Biochemist: The target is a PqqD family protein from Chloroflexota.

Target sequence: MTQNAMFSGLVIDERGNAVEVSQVGDRACYVVNDDGFHRHIDAEMVDRQVLRFMRGQVEGQRDLAVTSMLDMLGQDDIFTKAAIESSIDNMEDAVGNPIPQDALQWLGMLGFQIVINEQGEVQEINLPAGGIEEE

Starting binder: NRRRRRRRRLKKIFLIRALFFQFHNALEMVKNANDVEEARRYLELAKAIAKALAKLLKESDDIDPVVADLFKKYILNKVKEEEEEIEEEEEEEQ

Computed backbone of the complex, before any changes:
């Protein structure tokens, strides 16, 4: 069984350097350069944190999400609304599912960028500091 | 209003990112479905998410309209590709 890194090309370290992916056995790892040391961090560990973080961001905006969906669905498509809400609630279950390169490119265009430290702890997911002011 | 507008833009872009991720996940579930009925259910979910994404992209002021249109076309094309794959499987089972 081959484990994939879900967010290849979207991860940087705290200094802004790109974090590459390397295969160690049958596991993908994010490689963080810690002052000359190349630390291999299990991709599943990072990816689960990212999905948890994304879920938390949506949880703080659940009313906006629900209102938007009700407006779009004409109020009577409660099955679809429940399915979308369940998908958000269980976002971490997607760990290990591959993301196609074209989808990763679109996430990057939407400003999706993941900052991790040398222990593999996710520090932030967003545009660089001041990003929303660049509009 | 500037602070409120900034907070509103952050909320929408986070929702768009999350829904796009879930859209992709639903399409992956179509590919991994055990039978055509299951594949159809996940495809309907993907279509519903695509519809929500299209509306959010149209209503968002923090995404370039040209980029939003291209993203919408990308989403719709991915749904069409998976729908065609399901139709091929239905023909082979007959």
């Amino acid at each position: 069984m081959t484990q994939n890194a879900m967010f290849s090309g979207l991860v940087i370290d705290e200094r802004g350097n790109a974090v590459e992916v390397s295969q160690v056995g049958d596991r993908a790892c994010y490689v963080v350069n810690d002052d000359g040391f190349h630390r291999h961090i299990d991709a599943e560990m990072v990816d689960r944190q990212v999905l948890r973080f994304m879920r938390g961001q949506v949880e703080g905006q659940r009313d906006l999400a629900v209102t938007s969906m009700l407006d779009m669905l004409g109020q009577d498509d409660i099955f679809t609304k429940a399915a979308i809400e369940s998908s958000i609630d269980n976002m971490e279950d997607a760990v290990g599912n591959p993301i196609p390169q074209d989808a990763l490119q679109w996430l990057g265009m939407l400003g999706f960028q993941i900052v991790i430290n040398e222990q593999g702890e996710v520090q932030e997911i967003n545009l660089p500091a001041g990003g929303i002011e660049e509009e | 209003n500037r602070r409120r507008r900034r907070r509103r833009r952050l909320k929408k872009i986070f929702l768009i990112r999350a829904l796009f991720f879930q859209f992709h996940n639903a399409l992956e579930m179509v590919k991994n479905a055990n039978d055509v009925e299951e594949a159809r259910r996940y495809l309907e979910l993907a279509k519903a998410i695509a519809k929500a994404l299209a509306k959010l992209l149209k209503e968002s002021d923090d995404i370039d309209p040209v980029v939003a249109d291209l993203f919408k076309k990308y989403i719709l094309n991915k749904v069409k590709e998976e729908e065609e794959e399901i139709e091929e499987e239905e023909e082979e089972e007959q």

Structural biologist: All structures and effects on binding here are computed predictions, with nothing measured.

Biochemist: What does F to W at position 20 of the binder do?

Structural biologist: The variant ranks lower than the starting sequence. F20, in the binder's first helix, rests against the target's A103, W106 and L107. With tryptophan, the binder has no reliably predicted placement. The larger ring may not fit this hydrophobic patch.

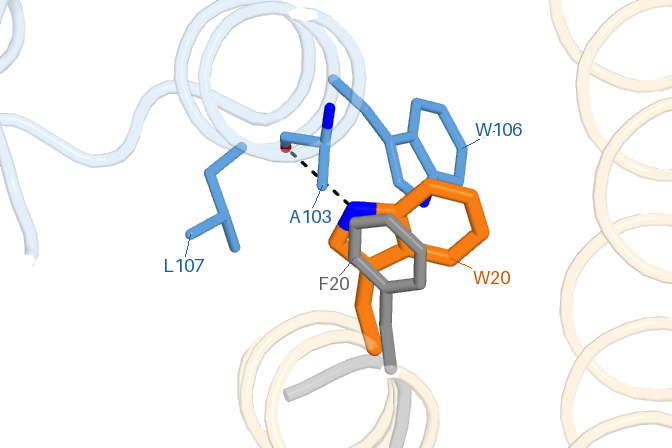
F to W at position 20, with the old side chain in gray, the new one in orange, and target residues A103, W106 and L107 in blue. These views use one predicted model apiece and draw its polar contacts as dashes; the description keeps to bonds found in a majority of the models.

Biochemist: And L to V at position 70?

Structural biologist: Computed binding is essentially unchanged. Both side chains reach the target's W106 from the third helix. Binder V67 also picks up W106, and binder K55 gains a hydrogen bond to the backbone of target M72, without net benefit. The parent sequence, meaning the best design so far, keeps leucine.

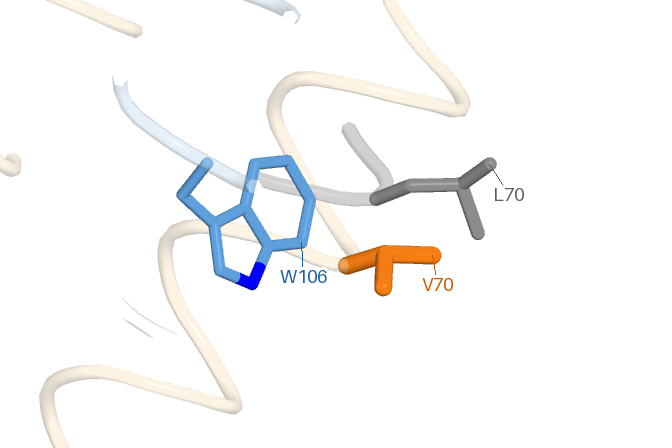
L to V at position 70, beside target W106.

Biochemist: What about L to W at position 70?

Structural biologist: That is expected to reduce affinity. Leucine lies against target W106, whereas tryptophan leaves the complex too uncertain to read contacts from. Since valine is tolerated, excess bulk is a plausible cause.

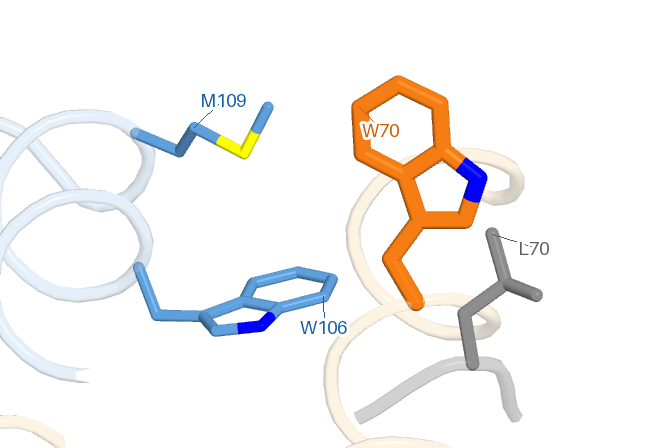
L to W at position 70, with target W106 and M109.

Biochemist: How does L to R at position 10 fare?

Structural biologist: It ranks about level with the parent sequence. L10, in the first helix, touches target I132, while arginine finds no lasting partner. That hydrophobic contact seems to contribute little.

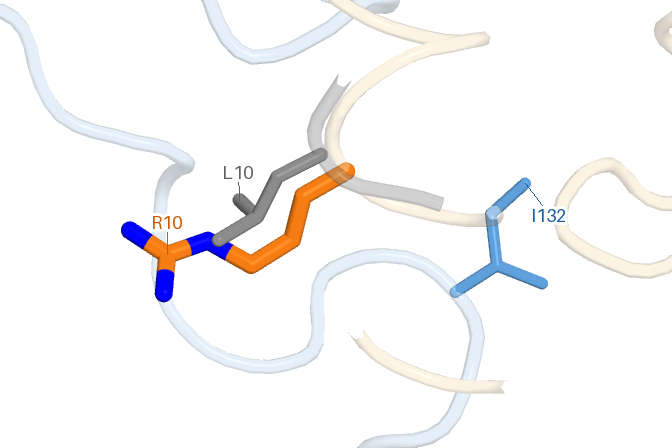
L to R at position 10, near target I132.

Biochemist: What happens with L to V at position 45?

Structural biologist: Predicted affinity hardly moves. In the second helix, leucine grazes the target's A83, I84 and S87, and valine settles against A83. Binder K11 loses target Q61, and binder Q22 loses its hydrogen bond to the backbone of target S87, so gains and losses may cancel.

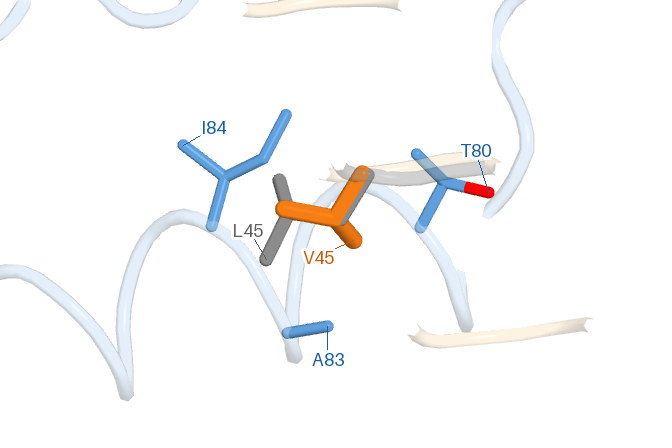
L to V at position 45, with the old binder overlaid on the new pose, near target T80, A83 and I84.

Biochemist: And F to L at position 71?

Structural biologist: Computed binding goes up, and this variant becomes the parent sequence. Both residues sit against the target's W106 and L110 from the third helix, so the contacts alone don't explain the gain. Perhaps the smaller, more flexible leucine fits that surface more comfortably.

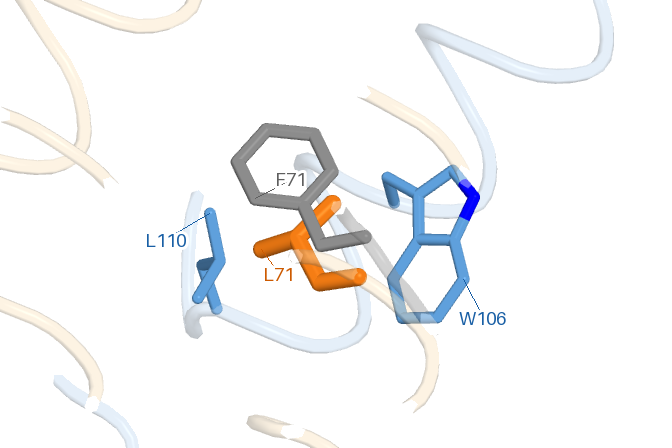
F to L at position 71, with target W106 and L110.

Biochemist: What does L to Y at position 71 do?

Structural biologist: It ranks lower, so leucine stays. Tyrosine still meets target W106 and L110. Both aromatic residues trail leucine here, which suggests that a rigid ring suits the site less well.

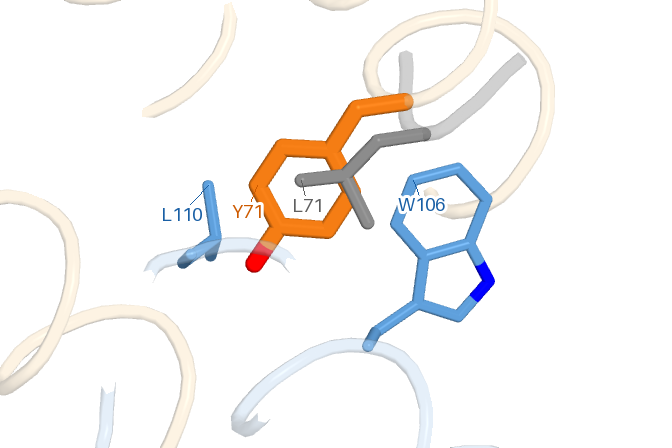
L to Y at position 71, with target W106 and L110.

Biochemist: How about E to L at position 44?

Structural biologist: The ranking is much the same. Neither side chain at this second-helix position engages the target consistently, so the added hydrophobic surface has no evident use. A new contact between binder R6 and target E133 brings no clear advantage.

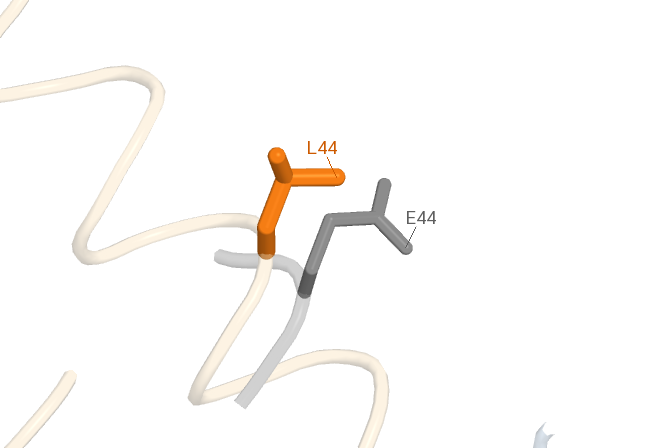
E to L at position 44, with no target residue near enough to show.

Biochemist: And L to I at position 19?

Structural biologist: Computed binding goes down. From the first helix, leucine only brushes target M69 and isoleucine contacts it more fully, which doesn't explain the loss. Isoleucine branches next to the backbone and may be less comfortable in the helix.

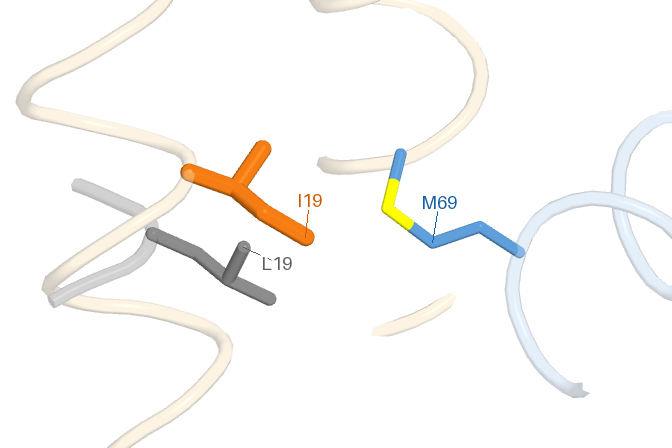
L to I at position 19, beside target M69.

Biochemist: What comes of R to D at position 5?

Structural biologist: No appreciable change in affinity is expected. Neither residue holds a contact with the target from this early part of the first helix, which probably explains why reversing the charge is tolerated.

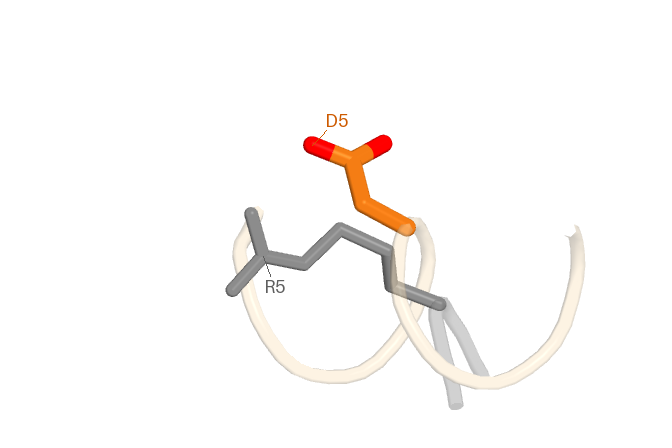
R to D at position 5, with the old binder overlaid on the new pose and no target residue near enough to show.

Biochemist: What about F to Y at position 21?

Structural biologist: This substitution is expected to reduce affinity. F21 projects from the first helix into a hydrophobic pocket formed by the target's M6, L51, M54, M91, A94 and I99. Tyrosine keeps all but A94, and burying its hydroxyl there is probably costly. New contacts from binder I13, A18 and I49 to target L110, M54 and M69, respectively, don't compensate.

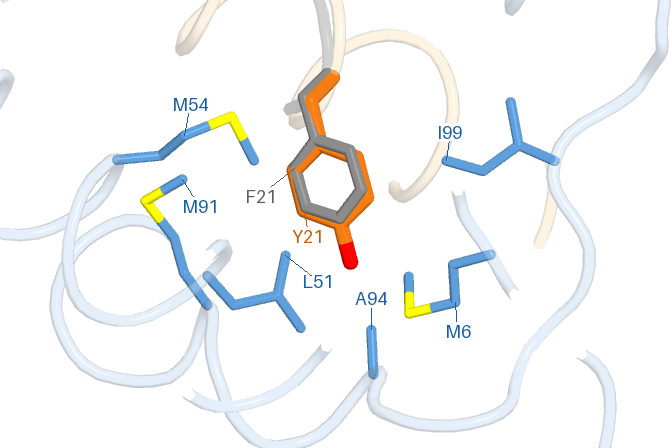
F to Y at position 21, among target M6, L51, M54, M91, A94 and I99.

Biochemist: And N to Q at position 25?

Structural biologist: The variant ranks higher and is carried forward. In the parent sequence, this first-helix asparagine only skims the target's A94 and N97. Glutamine lies against A94 and hydrogen-bonds to N97, so its extra methylene plausibly gives the amide a better reach. Binder R17 also gains a hydrogen bond to target Q57.

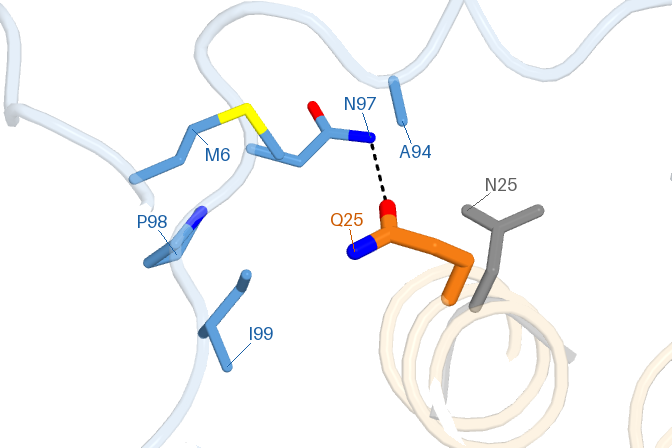
N to Q at position 25, with target residues including A94, N97 and P98.

Biochemist: How does E to Y at position 28 fare?

Structural biologist: It is expected to enhance affinity, and it joins L71 and Q25 in the parent sequence. Glutamate, a helical turn beyond position 25, touches target P98, while tyrosine covers both N97 and P98. Aromatic rings often stack well on proline, which may be the advantage at this loop.

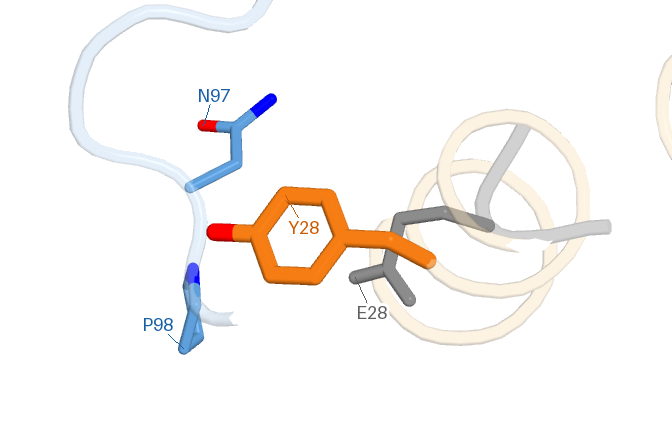
E to Y at position 28, with target N97 and P98.

Biochemist: What does A to G at position 48 do?

Structural biologist: Computed binding holds about steady, so alanine stays. It meets target T80 from the second helix, whereas glycine makes only glancing contact with the target's L73, T80 and I84. The methyl group appears dispensable.

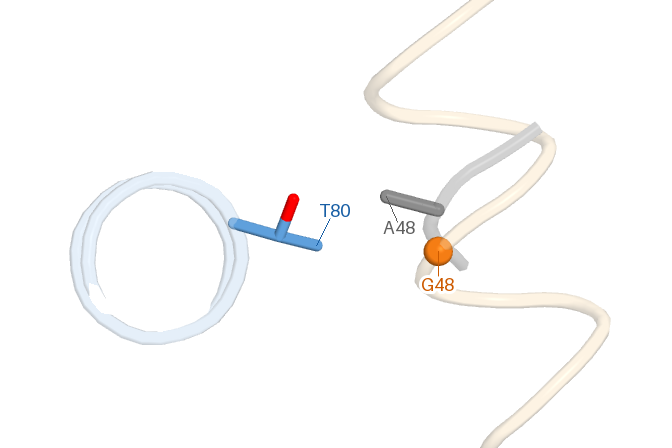
A to G at position 48, beside target T80.

Biochemist: And F to R at position 14?

Structural biologist: It ranks alongside the parent sequence and isn't kept. F14, in the first helix, lies along the target's Q57, Q61 and L127, and arginine retains Q57 and L127. Its long side chain may stand in for the ring on this partly polar surface.

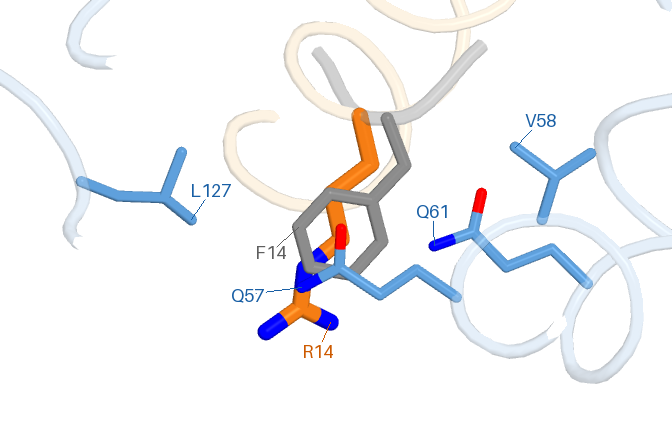
F to R at position 14, with target Q57, V58, Q61 and L127.

Biochemist: What happens with Q to F at position 22?

Structural biologist: Computed binding goes down. Q22, in the first helix, contacts target S87 and M91 and hydrogen-bonds to both the backbone and side chain of S87. Phenylalanine touches those residues and target I88, but cannot make the hydrogen bonds, a likely reason for the drop. Other contacts shift too: binder F21 loses target F7 and A94, for example, while binder L19 gains target M69.

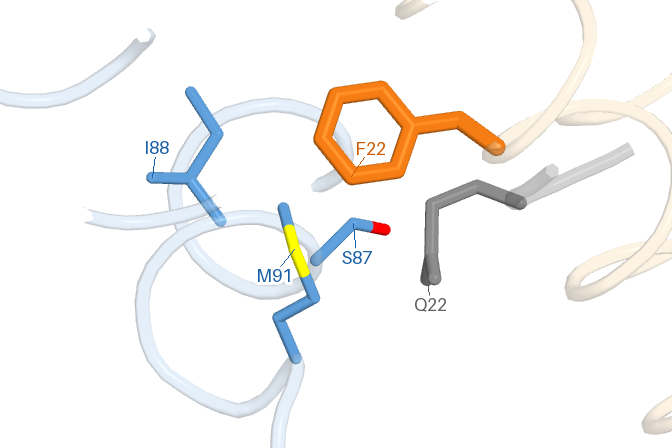
Q to F at position 22, with target S87, I88 and M91.

Biochemist: How about A to G at position 52?

Structural biologist: Predicted affinity is about the same, and alanine is retained. Its contact with target L73 gives way to a backbone-to-backbone hydrogen bond between this second-helix glycine and target S68. Among other shifts, binder L15 gains target V58 and Q61, while binder A48 loses target T80. These changes may balance out.

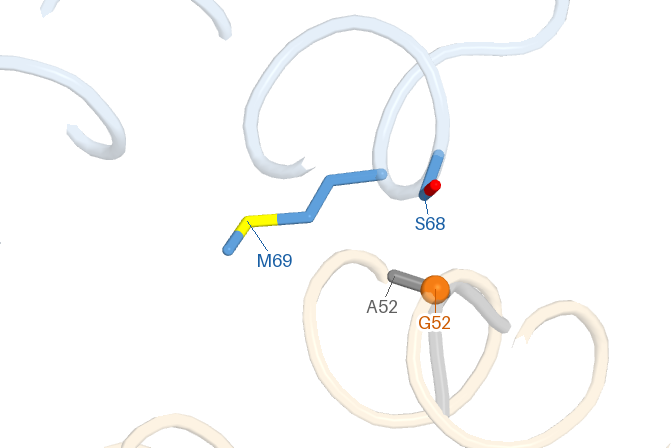
A to G at position 52, with the old binder overlaid on the new pose, near target S68 and M69.

Biochemist: And A to I at position 18?

Structural biologist: The ranking scarcely changes, so the parent sequence stands. Alanine, in the first helix, is just within reach of the target's M54, V58 and M91, and isoleucine rests against V58. Binder R17 shifts from target F112 and N126 to L110 and G111, and binder F21 loses target A94. The added bulk seems to rearrange contacts without improving the fit.

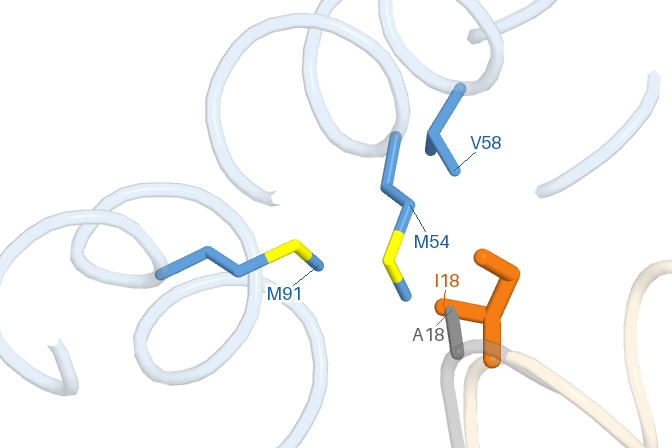
A to I at position 18, with target M54, V58 and M91.

Biochemist: Which design is best overall?

Structural biologist: The one combining F to L at position 71, N to Q at position 25 and E to Y at position 28. It ranks far higher than the starting binder, and its interface is predicted with confidence.

Final binder: NRRRRRRRRLKKIFLIRALFFQFHQALYMVKNANDVEEARRYLELAKAIAKALAKLLKESDDIDPVVADLLKKYILNKVKEEEEEIEEEEEEEQ

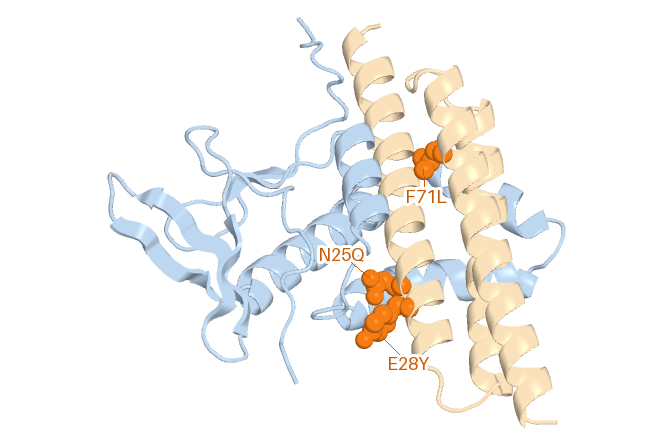
The whole final complex, with the target in pale blue, the binder in pale orange and the side chains that differ from the start as orange spheres.

Biochemist: So what does this target want from a binder?

Structural biologist: The predictions favor a first helix that pairs well-fitted hydrophobic residues with polar ones. Phenylalanine at position 20 lies on the target helix bearing W106, and phenylalanine at 21 occupies the methionine-rich pocket. Glutamines at 22 and 25 hydrogen-bond to target S87 and N97, and tyrosine at 28 covers the target's loop at P98.

On the third helix, they favor aliphatic side chains against target W106: leucine or valine at 70, and leucine at 71. Binder Y74 and K78 engage target D102 through a hydrogen bond and a salt bridge, respectively, though no variant tests them. Positions 5, 10, 14, 18, 44, 45, 48 and 52 tolerate the substitutions tried without clear gain.

The predictions argue against tryptophan at 20 or 70, tyrosine at 21, phenylalanine at 22, isoleucine at 19, and either phenylalanine or tyrosine at 71.